# Reading an antibody interface with a RidA family protein

The target is a RidA family protein from Bacteroidota, and the sequence used here may be one domain of it. The site is a mostly helical surface, where many charged side chains lie among a few hydrophobic ones.

Target sequence: METQKKDTQAHGMPWEAQYGYAQGLKQDGTVWLSGQLGHDEHGTVVGDMETQMRQTYANIRKLLVGFDMTMGDVVDEVVFVLDIDTAFTARQKLGREVYPDPMQVPSTMIGVAGLGLPDALVEIKVVAKKPNGASS

The binder is an antibody Fv, and its starting sequence is: VH: QVQLVQSGAEVKKPGASVKVSCKASGYISTKYPTNWMRQAPGQGLEWMGWISEYFDAITYADKFQGRVTFTLDTSISTAYMELSRLRSDDTAVYYCARPSDDYDDAFEYWGQGTLVTVSS VL: DVVMTQSPLSLPVTLGQPASISCRSSQSLLTLDGKNYLHWYLQKPGQSPQLLIYLASNRASGVPDRFSGSGSGTDFTLKISRVEAEDVGVYYCMQDLFLPDTFGQGTKLEIK

This is the structural model for those sequences.
């Protein structure tokens, strides 16, 4: 009994156990999320860039709630997209809706050749942080 | 047919507060924020901000920051706008509006408007 | 704030004749995705606004095809090919690319 289990969260999707990873992990007031996709509660990705990105942010928020955090606790994001032109404006408009202050969130957008689910157009990885002690 | 139904007209004195309600009469997706606008008599429309249930987030237009508060009661599908320290130039019709999936954030649904009159 | 300037502010039109309303934005509303984040609303007398055109050129459901939107960047136009009595009201352009969302001053269309 040498290793203490870390505080983790999941969406409960079948691929999590099949692939073998955590959707999120919290340690010392910091939360790391795996890159999130725009899947619905059934694991299906549908819609255009804006629709998928909106769902992606909802999936991020859901994991953060499980750690007693909010979108206001996000301190970094990386946005992976198949098409920067459609994603740039979607992120601009959604960022002002999802973040209390988008100017407090570092953001990187990167065009990629592909993502891990069929029909996925966007994946977003975030780090969230509170002061040490994990309270909200 | 979905409608946004707002509370009735109000007459207030300067320095008071007003709280306007906006209730969906059918299903409107919670993925999109409730927006608030106002229209002074004989004037154009002015955006006041929005509140998102989906992201638990609020944005106030700078002009109203510190005087306006948006809240939600999700159990009855109702959004609220409260404006404090009222002045005579706050006399206006106040509207709630919401986008849908269909029109890329353009406002498909509008409340009927609530006239707030501020007079001594 | 992005300033939206409409012209004319008052537009008397004879029934059955065309009408044209201009909207100019102080900032470009054209983005990398090729869309223009400019919308048109009609506020009929005594009513709340209703959506006519979204993203500069797309008619909302139920809007007659005599209404058309065009333009890009900073200059936009709403056209009515044949004005009908039910078209009376105030027309607003709106941008939602930059915070705060802003409206034009309105164009009052009336039958002369």
């Amino acid at each position: 009994m040498e290793t203490q289990k870390k505080d983790t969260q999941a969406h409960g999707m079948p691929w999590e156990a099949q692939y073998g990873y955590a959707q999120g992990l919290k340690q010392d007031g910091t939360v790391w999320l795996s890159g999130q996709l725009g899947h619905d509660e059934h694991g299906t990705v549908v819609g255009d860039m804006e629709t998928q990105m909106r769902q992606t942010y909802a999936n991020i928020r859901k994991l953060l709630v499980g750690f007693d955090m909010t979108m206001g606790d996000v301190v970094d994001e990386v946005v992976f997209v198949l098409d920067i032109d459609t994603a740039f404006t979607a992120r601009q408009k959604l960022g002002r809706e999802v973040y209390p202050d988008p100017m407090q969130v570092p953001s990187t957008m990167i065009g990629v050749a592909g993502l891990g689910l069929p029909d996925a157009l966007v994946e977003i990885k975030v780090v969230a942080k509170k002061p040490n002690g994990a309270s909200s | 047919q979905v409608q946004l139904v707002q509370s009735g007209a109000e007459v207030k004195k300067p320095g008071a507060s007003v709280k306007v309600s906006c209730k969906a009469s059918g299903y409107i997706s919670t993925k999109y924020p409730t927006n608030w606008m106002r229209q002074a008599p004989g004037q154009g429309l002015e955006w006041m901000g929005w509140i998102s249930e989906y992201f638990d987030a609020i944005t106030y237009a700078d002009k109203f920051q510190g005087r306006v508060t948006f809240t939600l009661d999700t159990s009855i599908s109702t959004a609220y706008m409260e404006l404090s320290r009222l002045r005579s130039d706050d006399t206006a019709v106040y509207y709630c509006a919401r986008p849908s999936d269909d029109y890329d954030d353009a406002f498909e649904y509008w409340g009927q408007g609530t006239l707030v009159t501020v007079s001594s | 704030d992005v300033v939206m300037t409409q012209s004319p502010l008052s537009l008397p039109v004879t029934l059955g004749q065309p009408a044209s309303i201009s909207c100019r934005s102080s900032q470009s509303l054209l983005t990398l995705d090729g869309k223009n984040y400019l919308h048109w609303y009609l506020q009929k007398p005594g009513q709340s606004p209703q959506l006519l055109i979204y993203l500069a050129s797309n008619r909302a459901s139920g809007v007659p095809d005599r209404f058309s939107g065009s333009g890009s960047g900073t200059d936009f136009t709403l056209k009515i090919s044949r004005v009908e009595a039910e078209d009376v009201g105030v027309y607003y352009c709106m941008q939602d690319l930059f915070l705060p969302d802003t409206f034009g001053q309105g164009t009052k269309l009336e039958i002369k």

Every structure here is a prediction, and every binding outcome is inferred from those structures rather than measured. Each mutant is made from the best design so far, the incumbent, and compared with it. Antibody residues are marked VH or VL, and all others belong to the target. Numbering runs sequentially along each chain.

## VH alanine 57 to threonine

VH Ala57, in CDR-H2, only grazes target Glu97 and Val98. With threonine in its place, predicted binding is stronger, and the mutant becomes the incumbent.

The threonine hydrogen-bonds to the backbone of Glu97 and rests against Pro100. Its hydroxyl and methyl groups probably let one small side chain serve both a polar and a nonpolar neighbor.

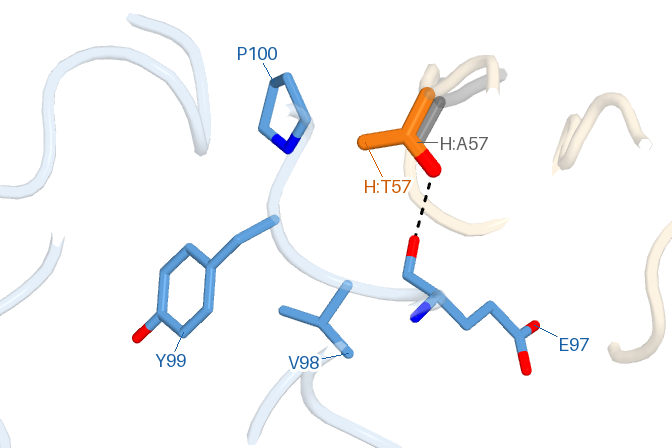
VH alanine 57 to threonine, with the old side chain in gray, the new one in orange and target Glu97 through Pro100 in blue. The close-ups each come from a single predicted structure, whose polar contacts are dashed; the text follows the consensus of the predictions, so the two can differ.

## VH tyrosine 54 to leucine

In the same loop, VH Tyr54 lies against target Arg54 and Ala58 and hydrogen-bonds to Gln55. Leucine is predicted to be beneficial and is carried forward.

It keeps both packing partners, and a backbone hydrogen bond to Arg61 appears. VH Ser52 also engages Glu97, although VH Asp105 loses its salt bridge to Arg54. A compact aliphatic group may let the loop settle better than a ring does.

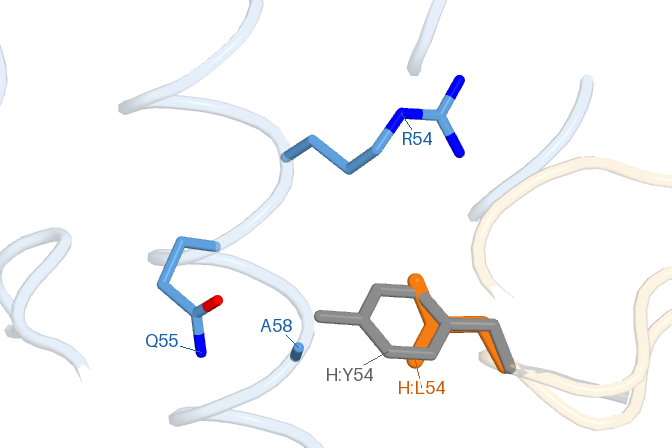
VH tyrosine 54 to leucine, beside target Arg54, Gln55 and Ala58.

## VH threonine 59 to isoleucine and VL leucine 99 to tyrosine

Both positions face target Arg96: VH Thr59 brushes it from CDR-H2, and VL Leu99 leans on it from CDR-L3. The double mutant is expected to be a weaker binder and is set aside.

Both new side chains pack against Arg96, but the arginine loses its salt bridge with VL Asp101 and a backbone hydrogen bond with VL Asp96. Extra bulk may disturb its polar contacts, though neither substitution can be singled out.

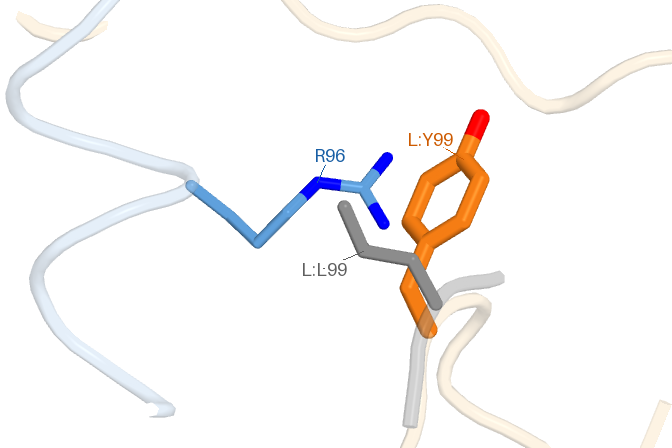
VL leucine 99 to tyrosine, next to target Arg96.

## VL leucine 32 to tyrosine

VL Leu32, in CDR-L1, sits against target Asp85 and Phe88. Tyrosine is predicted to be neutral, so the leucine stays.

The ring meets the same partners, and neighboring VL residues add contacts with Thr89. A larger uncharged side chain apparently fits here without offering an advantage.

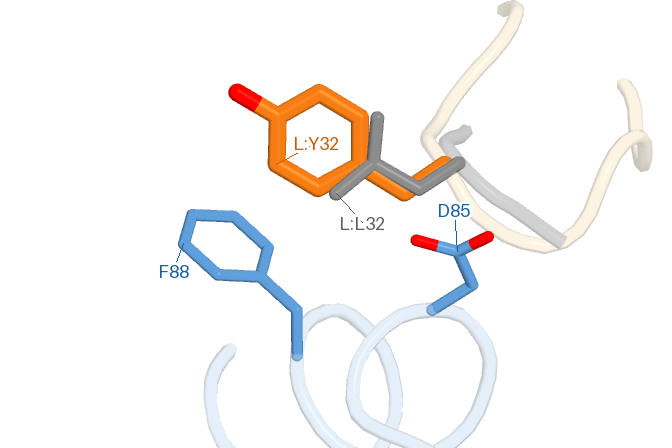
VL leucine 32 to tyrosine, with target Asp85 and Phe88.

## VH lysine 31 to arginine

VH Lys31, in CDR-H1, makes a backbone hydrogen bond to target Arg54. With arginine, predicted binding is essentially unchanged, and the incumbent stands.

The backbone bond persists, and a hydrogen bond to Gln55 joins it. Such a bond may gain little if it merely replaces bonds to water.

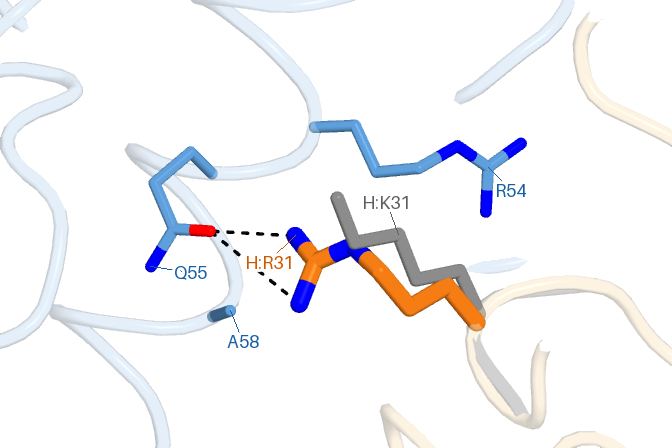
VH lysine 31 to arginine, near target Arg54, Gln55 and Ala58.

## VL leucine 97 to asparagine

In CDR-L3, VL Leu97 makes only glancing contact with target Thr89, Gln92, Lys93 and Arg96. The substitution is predicted to be deleterious and is dropped.

Asparagine hydrogen-bonds to Gln92 and makes a backbone hydrogen bond to Arg96, while VL Asp101 loses its salt bridge to that arginine. The new bonds may not repay the cost of stripping water from an amide, but the contacts give no clear explanation.

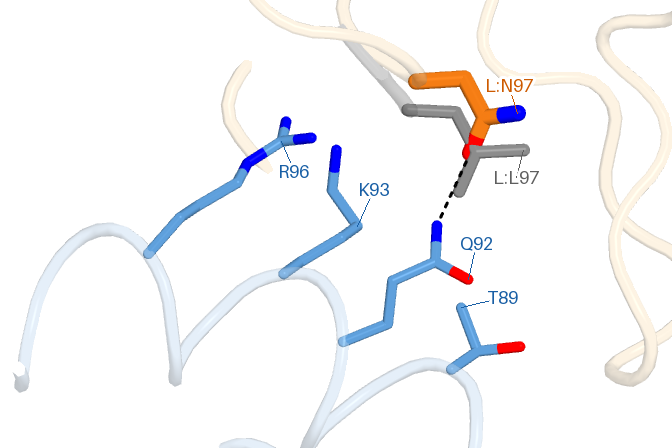
VL leucine 97 to asparagine, among target Thr89, Gln92, Lys93 and Arg96.

## VH proline 33 to glycine

VH Pro33, in CDR-H1, presses against target Glu97. Predicted binding is weaker with glycine, so proline remains.

Glycine makes no lasting contact with the target. Removing the ring takes away packing surface and probably loosens the loop as well.

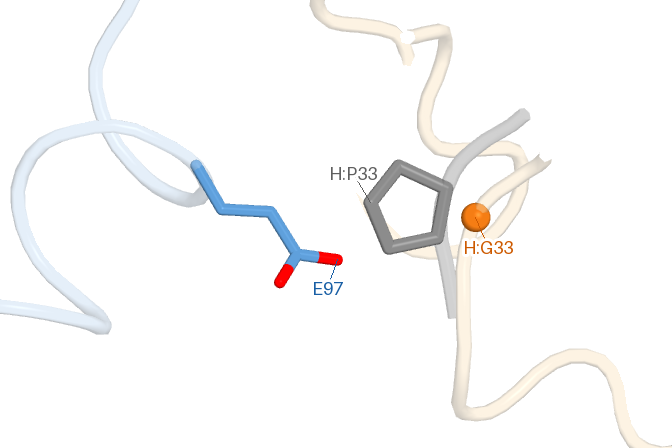
VH proline 33 to glycine, opposite target Glu97.

## VH phenylalanine 55 to aspartate and VL aspartate 96 to arginine

VH Phe55, in CDR-H2, nestles among target Tyr57, Glu97 and Val98. VL Asp96, in CDR-L3, forms a salt bridge with Lys93 and backbone hydrogen bonds to Lys93 and Arg96. This mutant is expected to be a far weaker binder and is discarded.

The complex cannot be modelled reliably, so there are no new contacts to read. Either change could be responsible: one puts a charge on a largely hydrophobic patch, and the other brings a positive group toward positive target residues.

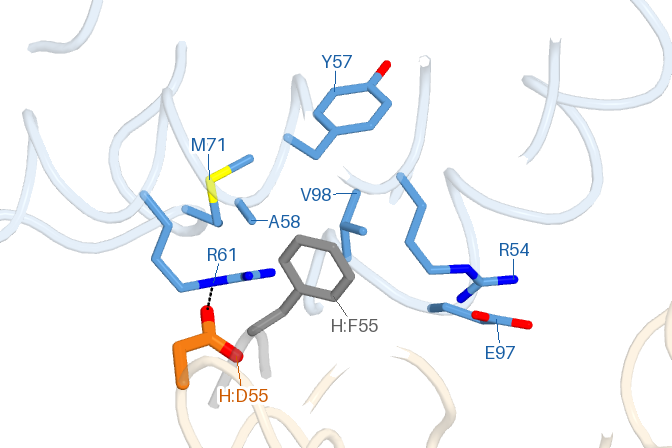
VH phenylalanine 55 to aspartate, with target residues including Tyr57, Arg61, Glu97 and Val98.

## VH threonine 57 to leucine and VL leucine 99 to alanine

VH Thr57 bonds to the backbone of target Glu97 and touches Pro100, while VL Leu99 rests on Arg96. Together, the substitutions are predicted to be deleterious, and neither is kept.

VH Leu57 spreads over Val98, Tyr99 and Pro100 but lacks the hydrogen bond, and VH Ser52 also lets go of Glu97. VL Ala99 still reaches Arg96. The lost bonds are a plausible cause, though the smaller VL side chain may contribute.

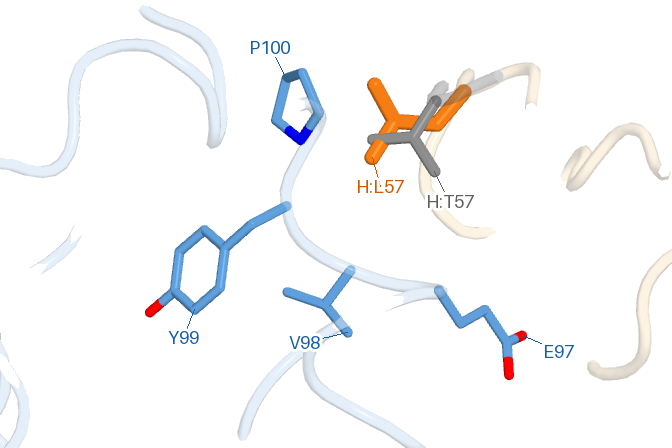
VH threonine 57 to leucine, alongside target Glu97 through Pro100.

## VH phenylalanine 55 to leucine

The ring of VH Phe55 contacts target Tyr57, Glu97 and Val98. When leucine replaces it, predicted binding is much weaker, and the incumbent holds.

Leucine touches the same residues plus Arg54 and Ala58, and VH Asp56 gains a salt bridge to Arg61. However, VH Leu54 loses its backbone bond to Arg61, and VH Thr57 leaves Pro100. The flat ring may seat the whole loop in a way that leucine cannot.

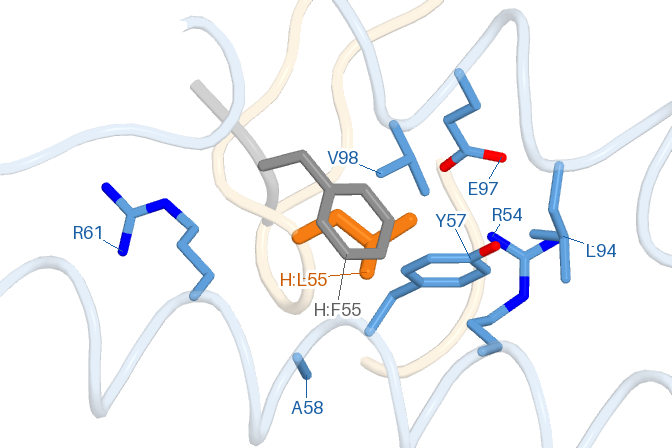
VH phenylalanine 55 to leucine, with target residues including Tyr57, Ala58, Glu97 and Val98.

## VH threonine 57 to phenylalanine and VL leucine 99 to glutamine

This mutant alters VH Thr57, the partner of target Glu97 and Pro100, and VL Leu99, which lies against Arg96. The pair is predicted to be strongly deleterious and goes no further.

No trustworthy bound arrangement emerges. A ring may be too large for the space threonine occupies, and glutamine may cover Arg96 poorly, but their effects cannot be separated.

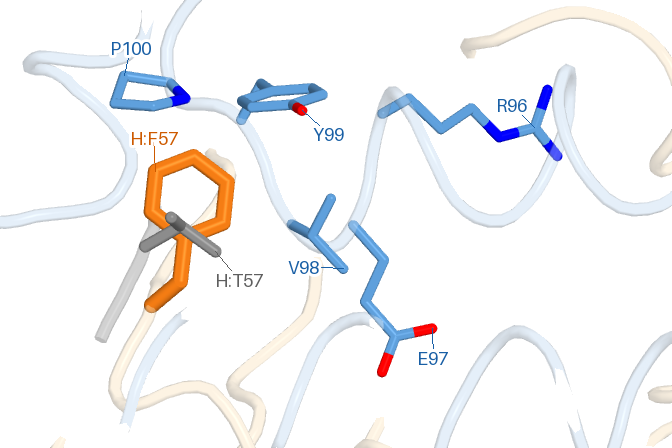
VH threonine 57 to phenylalanine, beside target Arg96 through Pro100.

## VH leucine 54 to phenylalanine

VH Leu54 touches target Arg54 and Ala58 and makes a backbone hydrogen bond to Arg61. The phenylalanine mutant is expected to be a weaker binder, so leucine is retained.

The ring keeps the packing but not the Arg61 bond. Tyrosine behaves similarly, which suggests that this position suits a branched aliphatic group better than an aromatic one.

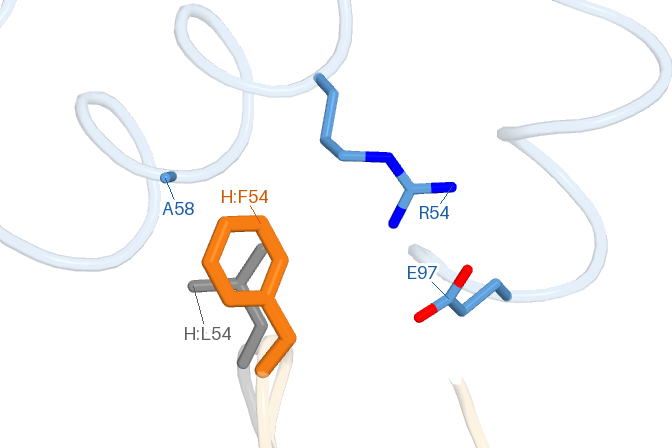
VH leucine 54 to phenylalanine, near target Arg54, Ala58 and Glu97.

## VL threonine 31 to serine and VL leucine 32 to arginine

In CDR-L1, VL Thr31 rests on target Thr89, and VL Leu32 on Asp85 and Phe88. Predicted binding is stronger with both substitutions, making this the new incumbent.

VL Arg32 preserves the packing and adds a salt bridge to Asp85, while VL Ser31 hydrogen-bonds to Thr89. Charge pairing could supply what tyrosine at VL position 32 does not, but neither substitution can take sole credit. The salt bridge between VL Asp101 and Arg96 disappears here too, so losing it need not be decisive.

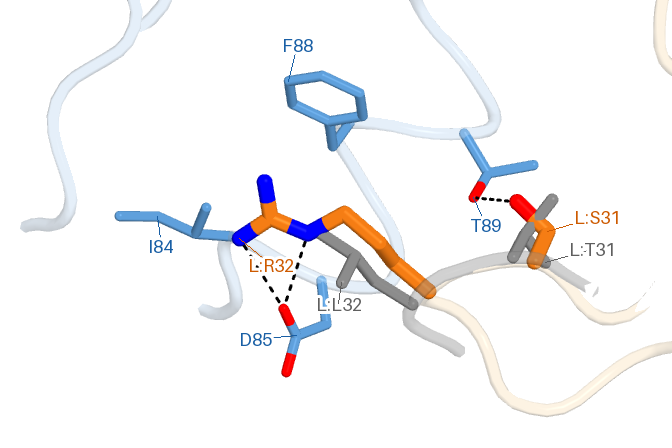
VL threonine 31 to serine and VL leucine 32 to arginine, with target Ile84, Asp85, Phe88 and Thr89.

## VH leucine 54 to aspartate and VH aspartate 105 to asparagine

VH Leu54 contacts target Arg54, Ala58 and Arg61. In CDR-H3, VH Asp105 pairs with Lys93 but also sits near the like charge of Glu50. The combination is predicted to be deleterious and is left behind.

VH Asp54 keeps only the backbone bond to Arg61, and VH Asn105 merely skims Glu50, Arg54 and Lys93. Any relief from repulsion seems outweighed by the lost packing, the lost salt bridge or both.

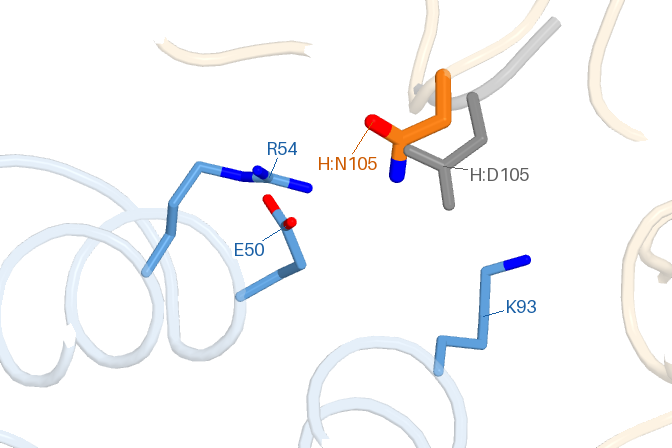
VH aspartate 105 to asparagine, among target Glu50, Arg54 and Lys93.

## VL aspartate 33 to glycine

VL Asp33, in CDR-L1, lies against target Thr86 and Thr89, with a backbone hydrogen bond to the latter. Glycine is predicted to be neutral, leaving the incumbent in place.

Its backbone bonds to that of Asp85, while VL Ser31 loses its hydrogen bond to Thr89. These changes may roughly cancel.

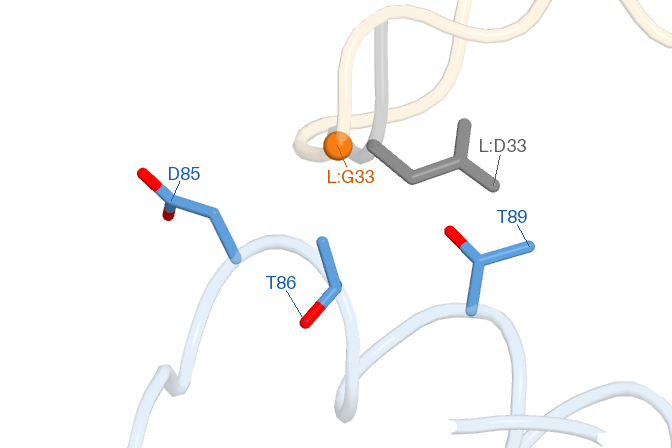
VL aspartate 33 to glycine, next to target Asp85, Thr86 and Thr89.

## VH tryptophan 50 to asparagine and VH aspartate 56 to tyrosine

Within CDR-H2, VH Trp50 covers target Arg96 and Glu97, whereas VH Asp56 hardly reaches Arg61. For the double mutant, predicted binding is weaker, and it is not adopted.

VH Asn50 has no stable target contact, and VH Tyr56 remains at the fringe of Arg61. Losing the broad indole surface is the likelier cause, although it is not tested alone.

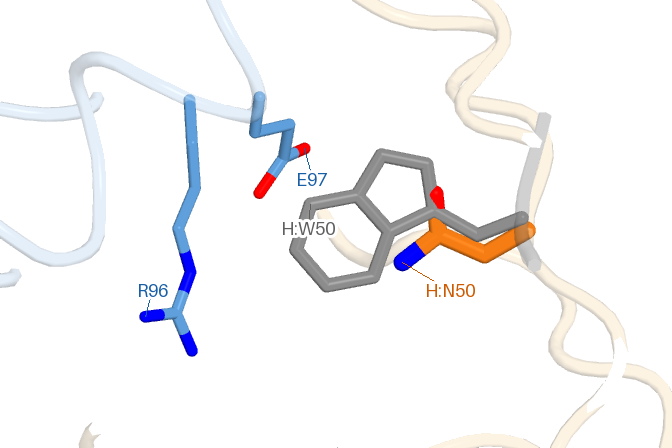
VH tryptophan 50 to asparagine, facing target Arg96 and Glu97.

## VH phenylalanine 55 to leucine, with the revised CDR-L1

In the incumbent carrying VL Ser31 and VL Arg32, VH Phe55 contacts target Tyr57, Ala58, Glu97 and Val98. The leucine mutant is expected to be a much weaker binder, so phenylalanine stays.

Leucine keeps those partners, but VH Leu54 again loses its Arg61 bond and VH Thr57 its Pro100 contact. VH Trp50 also parts from Arg96. The repeated pattern supports the idea that the ring positions its neighbors.

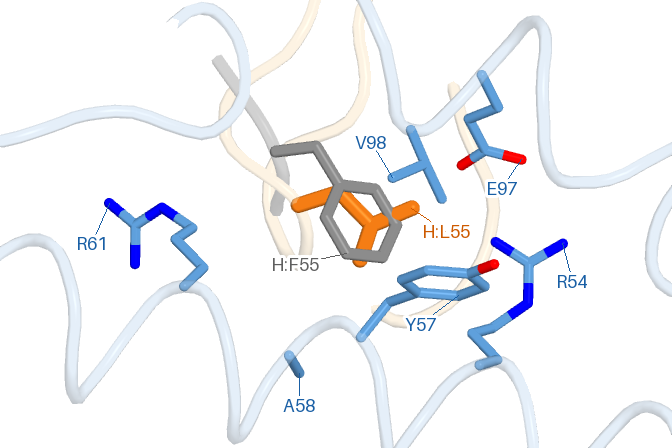
VH phenylalanine 55 to leucine, amid target Arg54, Tyr57, Ala58, Arg61, Glu97 and Val98.

## What this target wants from a binder

The best design combines VH tyrosine 54 to leucine, VH alanine 57 to threonine, VL threonine 31 to serine and VL leucine 32 to arginine. Its predicted binding is far stronger than the starting design's, and its interface is modelled with confidence.

Final sequence: VH: QVQLVQSGAEVKKPGASVKVSCKASGYISTKYPTNWMRQAPGQGLEWMGWISELFDTITYADKFQGRVTFTLDTSISTAYMELSRLRSDDTAVYYCARPSDDYDDAFEYWGQGTLVTVSS VL: DVVMTQSPLSLPVTLGQPASISCRSSQSLLSRDGKNYLHWYLQKPGQSPQLLIYLASNRASGVPDRFSGSGSGTDFTLKISRVEAEDVGVYYCMQDLFLPDTFGQGTKLEIK

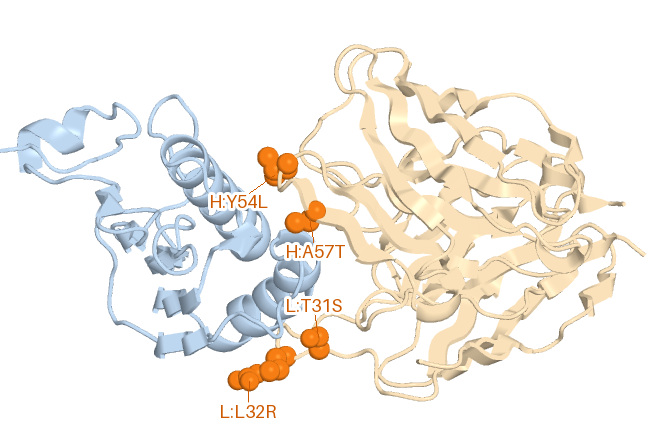
The final complex, with the target in pale blue, the antibody in pale orange and side chains that differ from the start as orange spheres.

The predictions favor a closely fitted CDR-H2: an aromatic ring at VH 55 against target Tyr57 and Val98, an aliphatic group at VH 54 against Arg54 and Ala58, and a small hydrogen-bond donor at VH 57 for the Glu97 backbone. They also favor keeping VH Pro33 against Glu97, and leucine over asparagine at VL 97.

Paired substitutions lend more tentative support to VH Trp50 and VL Leu99 around Arg96, and to acidic residues at VH 105 and VL 96 for Lys93. The same holds for a small hydroxyl-bearing residue at VL 31 together with a long, positive one at VL 32, facing Thr89 and Asp85.

The predictions argue against removing the ring at VH 55, adding one at VH 54 or placing glycine at VH 33, and probably against bulk at VH 57 or a positive charge at VL 96. Above all, they favor side chains that match the local shape and charge, since extra contacts alone often bring no predicted gain.